Interviewer: The target is an HTH LytTR-type domain-containing protein from Eubacteriales.

Target sequence: MKIFVKDKMNLSETEVEIRCKERDTEVEAVLEAVKSVSYTLLGEKENGDKEPVRISRVLYFEAVDRNVFAYTTDNFYRVKRTLYDLEDYLTEKHFVRISKSTIVNLKAVKSVAPEDGRRLKLLLRNGEWIVVSRNYVSDFKTGIGMKEAK

Starting minibinder: GLINMAEETIKEFAKAAELTEAQVQKVMRLFKNGEYEQALFNMIMFDEKGTDETFKLLGKFDQLIKEIMQ

Computed backbone of the complex, before any changes:
């Protein structure tokens, strides 16, 4: 597969073109990777301003009192999505539900350790620890194991 | 010492979690190379039993390697 990047000063947005003989499984994987870079959710800041938030920058989502928050390294945002809707949308994008209230970005996990009650605790790249509830340990291990094959 | 206690904990865990010989060898190799957190990660991933006993041994190993790394 050949890759090149060409700068054009008058573009209003970045363009990606895939040239292929047929749309096989390799091409579909490349297309999905490209789409995942541009996936955003509408996030509401503390001051009420709204902006697109790249899901790749989200460390985890948390449900608190009927609201769902997306946490990045520097900020947090309210999102008008349930964890149920997010789980479905994000499953193929390296996010896994780890409790009734939390979905984690597997790419944000630096280390995994045991916790009391057959739970796990995850160290995220921002230094935060979050807990995988007992009933979600299996799903978490499946998700992170696919990225840590062998 | 601490290293011997951690190795014994790996062996106890291997029995409780019913690890294969290859899995035990991988964990022990990582531990002896000083890759303590990676050894712990592999123990967690290999544990298909997920019992109170296996998690207790994981916790014991986690505590021992933290003391070794100090």
């Amino acid at each position: 597969m050949k890759i090149f990047v060409k700068d054009k000063m008058n573009l209003s947005e970045t363009e990606v073109e895939i040239r292929c003989k047929e749309r096989d499984t390799e091409v579909e994987a490349v297309l999905e990777a490209v789409k995942s870079v541009s996936y955003t959710l509408l996030g509401e800041k503390e001051n009420g301003d709204k902006e697109p938030v790249r899901i790749s920058r989200v460390l985890y989502f948390e449900a608190v009192d009927r609201n769902v928050f997306a946490y990045t390294t520097d900020n947090f945002y309210r999102v008008k999505r349930t964890l149920y809707d997010l789980e479905d949308y994000l499953t193929e994008k390296h996010f896994v539900r780890i409790s009734k209230s939390t979905i984690v970005n597997l790419k944000a996990v630096k280390s995994v350790a045991p916790e009391d009650g057959r739970r796990l605790k995850l160290l995220l790249r921002n230094g935060e620890w979050i807990v995988v509830s007992r009933n979600y340990v299996s799903d978490f291990k499946t998700g992170i194991g696919m990225k840590e094959a062998k | 010492g601490l290293i011997n206690m951690a190795e014994e904990t790996i062996k106890e865990f291997a029995k409780a979690a019913e690890l294969t010989e290859a899995q035990v060898q991988k964990v022990m190799r990582l531990f002896k190379n000083g890759e303590y957190e990676q050894a712990l990660f592999n123990m967690i991933m290999f544990d298909e039993k997920g019992t109170d006993e296996t998690f207790k041994l994981l916790g014991k190993f986690d505590q021992l390697i933290k003391e070794i790394m100090q």

Designer: Every structure and effect on binding here is computed, not measured.

Interviewer: Would D to Q at position 47 make the binder better?

Designer: Probably not; it looks worse. Either residue in this binder loop makes a backbone hydrogen bond with target K141. Elsewhere, binder L40 gains contact with target A113, and binder G50 a backbone hydrogen bond with target R118. Those gains don't explain the decline, though losing a negative charge near K141 might.

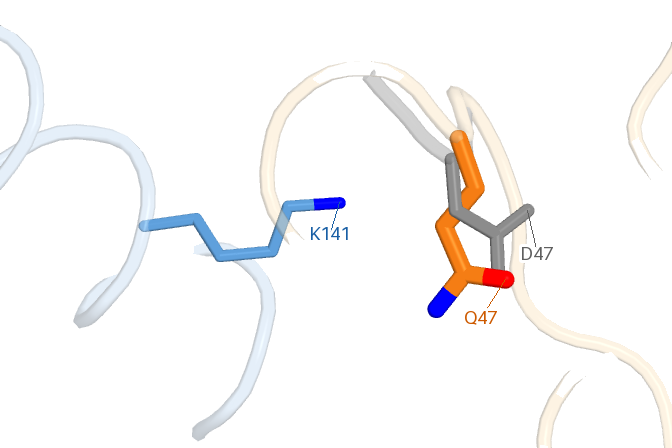
D to Q at position 47 beside target K141, with the old side chain gray, the new one orange and target residues blue. Each close-up shows one of several predicted models, with close polar atoms joined by dashes; the text goes by what most predictions agree on, which may be fewer bonds.

Interviewer: Hypothetically, would M to Q at position 45 weaken or strengthen binding?

Designer: The prediction is much weaker binding. M45, in the binder's third helix, rests against target K141 and I144. Glutamine still touches K141 and hydrogen-bonds to its backbone, but loses I144. A polar amide seems a poor substitute for that nonpolar contact.

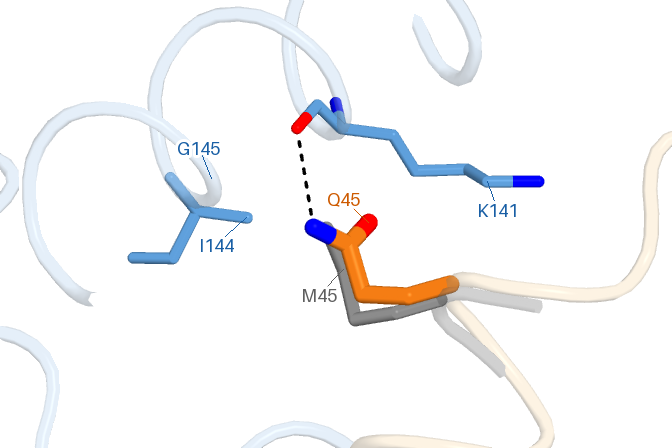
M to Q at position 45, with target K141, I144 and G145.

Interviewer: Does F to Q at position 55 enhance binding?

Designer: No, it is predicted to reduce it. In the binder's fourth helix, F55 lies against target R118 and L120. Glutamine keeps R118 and hydrogen-bonds to the backbone of target E115 and R119, but gives up L120. The ring's broad surface apparently matters more than those bonds.

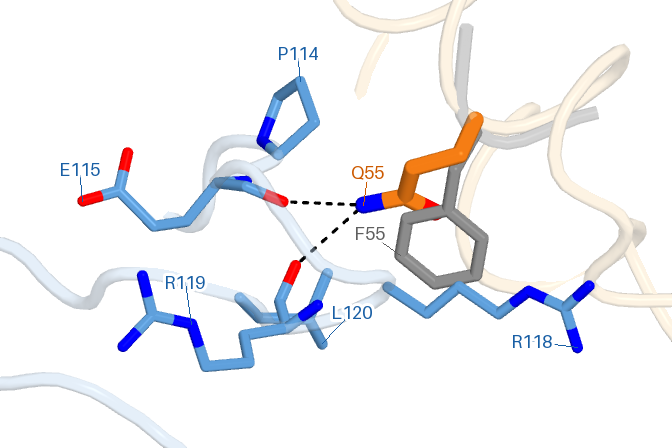
F to Q at position 55, with target E115, R118, R119 and L120.

Interviewer: What is the expected affinity change for L to Q at position 58?

Designer: A predicted decrease. Both side chains reach from the fourth helix to target P114, so the contact survives. Proline's nonpolar ring probably suits leucine better than an amide.

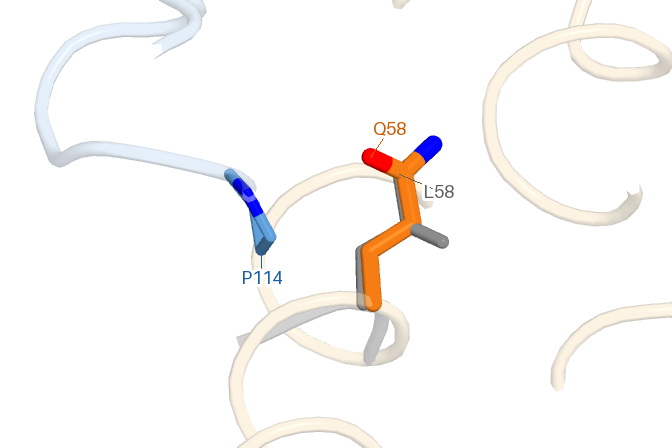
L to Q at position 58, beside target P114.

Interviewer: Is F to I at position 41 better, worse or a tie?

Designer: Worse, as modelled. F41, in the third helix, spans target V112 on a strand and E148 on a helix. Isoleucine makes no lasting contact with the target; it is hydrophobic but presumably too short.

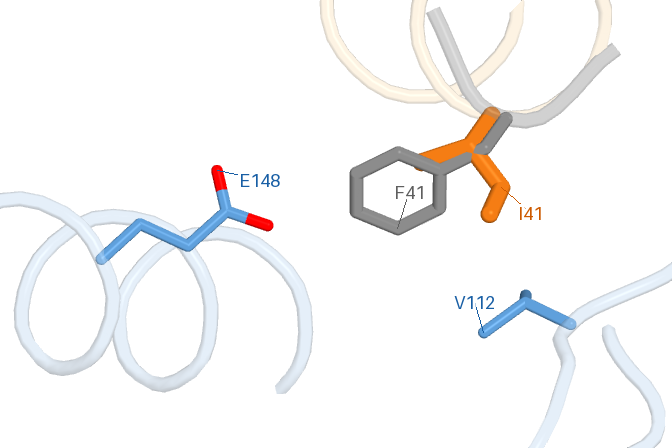
F to I at position 41, with target V112 and E148.

Interviewer: Would I to Y at position 44 improve the binder?

Designer: Probably not; it looks far worse. I44, also in the third helix, nestles against target V112, A113 and L120 and makes a backbone hydrogen bond with K141. With tyrosine, the binder's placement becomes uncertain. The ring may be too bulky for this spot.

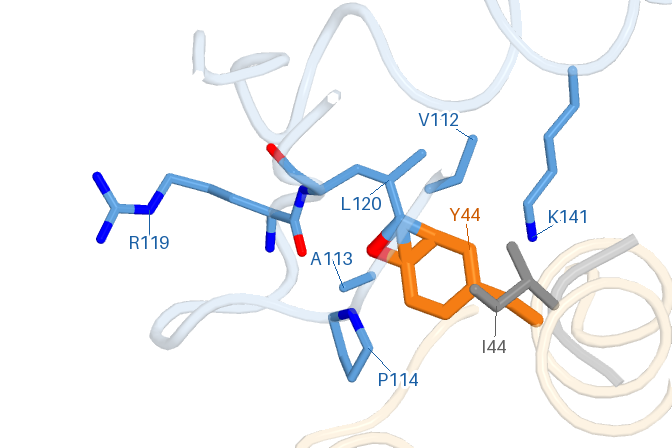
I to Y at position 44, with target V112, A113, L120 and K141.

Interviewer: Might I to H at position 44 help or hurt?

Designer: It is expected to hurt badly. Again no reliable arrangement emerges, so I can't describe new contacts. Histidine is flat and polar, plausibly a mismatch for the nonpolar residues around isoleucine.

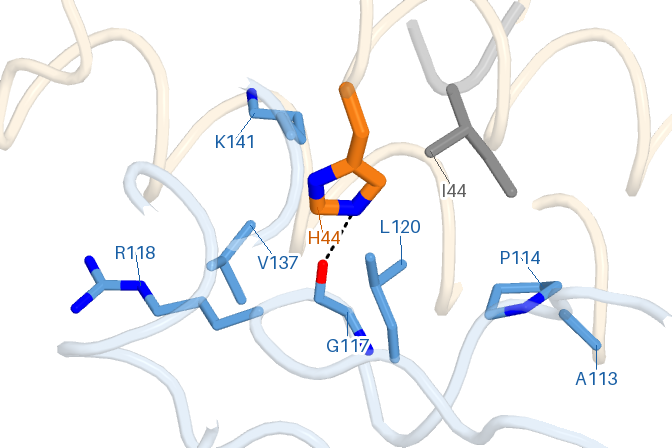
I to H at position 44, with target A113, L120 and K141.

Interviewer: Does I to F at position 44 strengthen binding?

Designer: No, predicted binding drops sharply, and the complex is again uncertain. Phenylalanine is nonpolar, so polarity alone can't explain these results. I infer that the site prefers isoleucine's compact, branched shape to a ring.

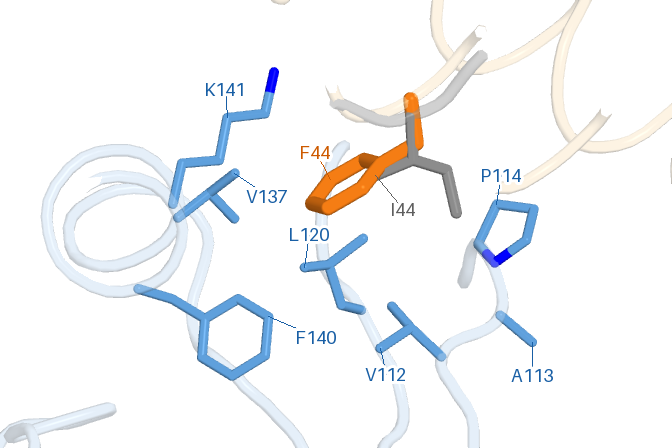
I to F at position 44, with target V112, A113, L120 and F140.

Interviewer: How should affinity change with D to V at position 62?

Designer: It is predicted to fall. Valine, in the fourth helix, touches target P114 just as aspartate does. Binder K66 also no longer sits near the like charge of target K121, which ought to help. The contacts don't explain this result.

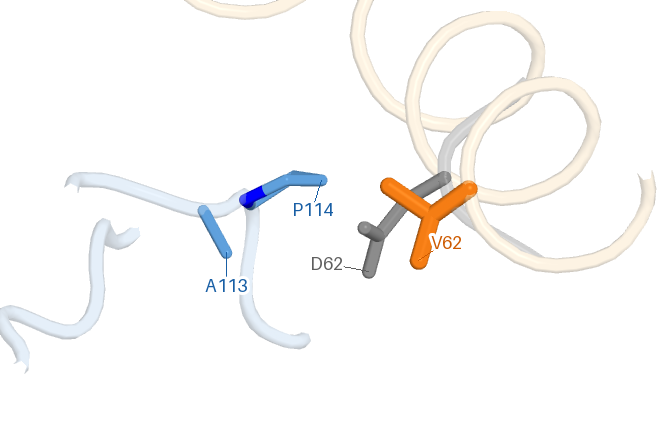
D to V at position 62, with target A113 and P114.

Interviewer: Better, worse or tie for F to L at position 55?

Designer: Far worse, by prediction. Where phenylalanine covers target R118 and L120, leucine leaves the binder without a dependable position. Since glutamine also falls short, the ring's size and flatness probably count, beyond being nonpolar.

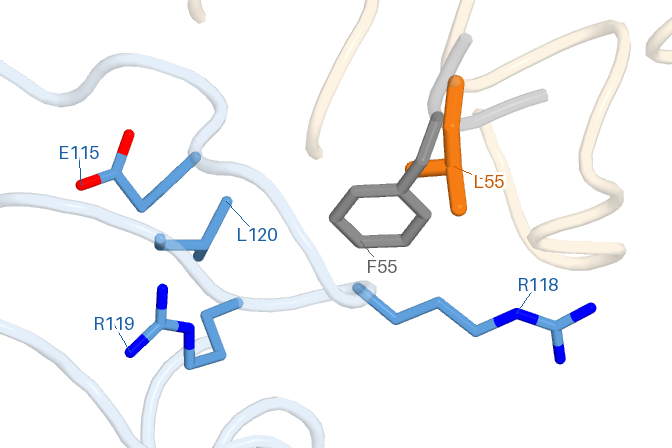
F to L at position 55, with target R118 and L120.

Interviewer: Would K to D at position 56 make the binder better?

Designer: Probably, yes, and this design becomes the reference. Neither residue at this fourth-helix position touches the target consistently, so contacts don't explain the gain. Reversing the charge might suit the target's positive R118 and K121 from a distance, or steady the binder's helix.

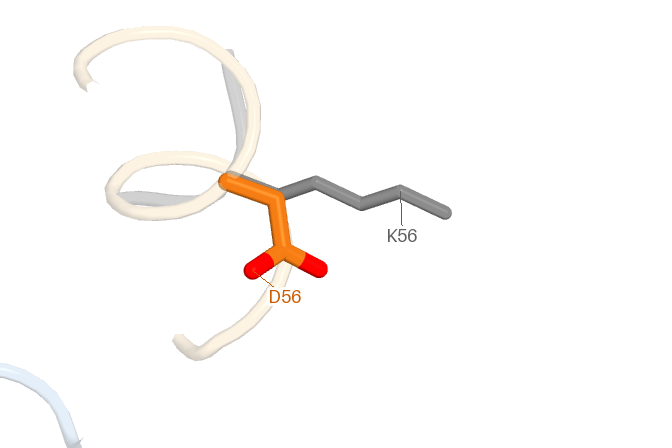
K to D at position 56, with no target residue close enough to draw.

Interviewer: On that reference, would T to P at position 54 be worse or better?

Designer: Much worse, in the prediction. Neither residue has a stable target contact. Proline lacks the backbone hydrogen that helices use for bonding, so it may distort the fourth helix right beside binder F55.

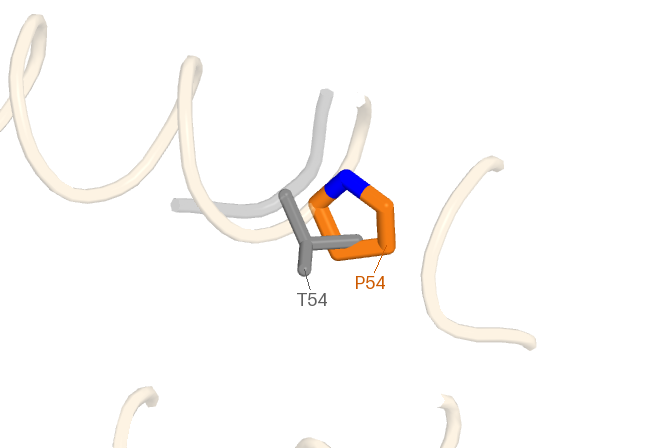
T to P at position 54, with no target residue close enough to draw.

Interviewer: Does D to V at position 47 enhance binding?

Designer: No, computed binding is greatly reduced. The backbone hydrogen bond with target K141 persists, so the explanation likely lies elsewhere. Like glutamine, valine removes the negative charge, and its branching may also strain the binder's loop.

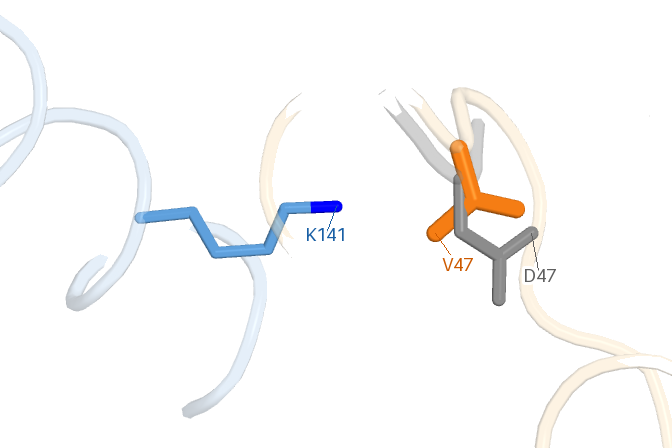
D to V at position 47, beside target K141.

Interviewer: What affinity change is expected for F to L at position 55, now with D56 present?

Designer: A large predicted decrease, as before. The ring that meets target R118 and L120 is gone, and the binder's placement is doubtful. The neighbouring aspartate doesn't compensate.

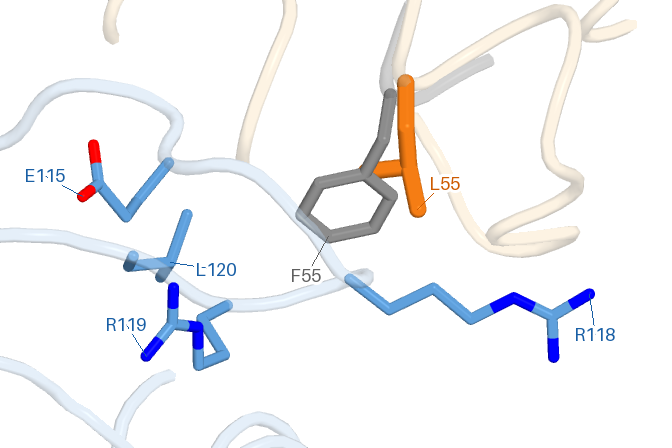
F to L at position 55, with target E115, R118, R119 and L120.

Interviewer: How would you tag F to M at position 41: better, worse or tie?

Designer: Predicted worse. In the current reference, F41 touches target V112, I144 and E148. Methionine retains only V112. Taken with isoleucine, this suggests that a broad ring is better at bridging the target's strand and helix.

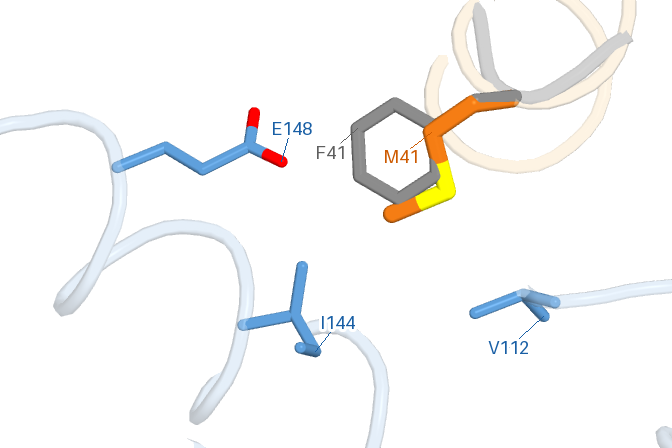
F to M at position 41, with target V112, I144 and E148.

Interviewer: Would D to Y at position 62 improve the binder?

Designer: Probably, yes, so it becomes the reference. Aspartate touches only target P114, whereas tyrosine also reaches A113 and K121. The like-charge pairing of binder K66 with K121 disappears, but it does with valine too, which fares worse. The ring's wider coverage is therefore the likelier explanation.

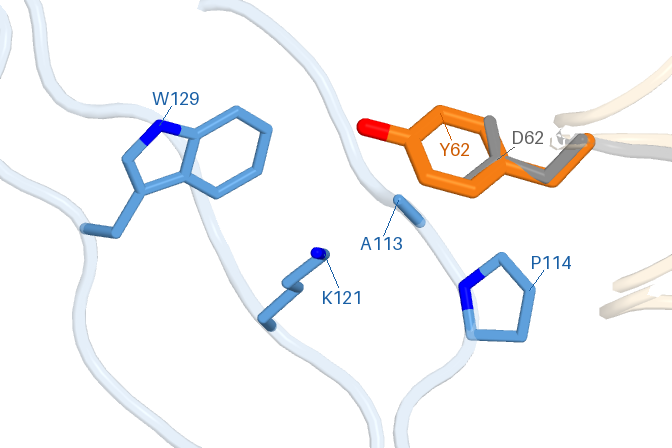
D to Y at position 62, with target A113, P114, K121 and W129.

Interviewer: Which design is best overall?

Designer: The one combining K to D at position 56 with D to Y at position 62. It is predicted to bind far better than the start, with a confidently modelled interface.

Its sequence is: GLINMAEETIKEFAKAAELTEAQVQKVMRLFKNGEYEQALFNMIMFDEKGTDETFDLLGKFYQLIKEIMQ

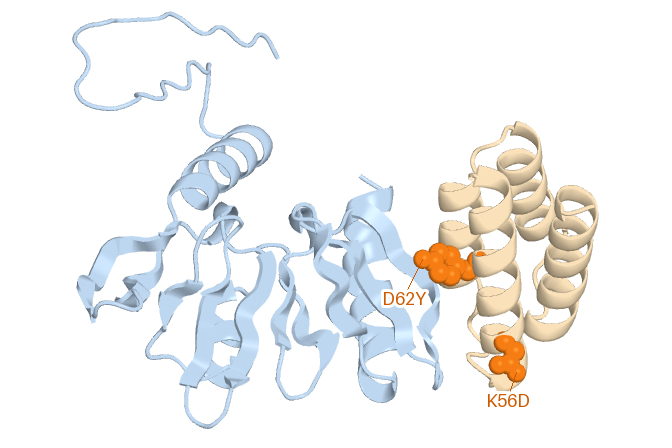
The final complex, with the target pale blue, the binder pale orange and the changed side chains as orange spheres.

Interviewer: What does this target want from a binder?

Designer: The predictions favor close-fitting, largely nonpolar side chains. On the binder's third helix, that means F41 bridging target V112, I144 and E148, compact I44 against V112, A113 and L120, and M45 against K141 and I144. On the fourth, it means F55 over target R118 and L120, L58 on P114, and Y62 across A113, P114 and K121.

They also favor aspartate at binder positions 47 and 56, for less certain reasons. Binder L40 on target P114 and the salt bridge from binder D52 to target R118 remain, though neither position is varied.

The modelling argues against rings at 44, giving up the rings at 41 or 55, valine at 62, proline at 54, and glutamine in place of nonpolar contacts, even when it adds hydrogen bonds.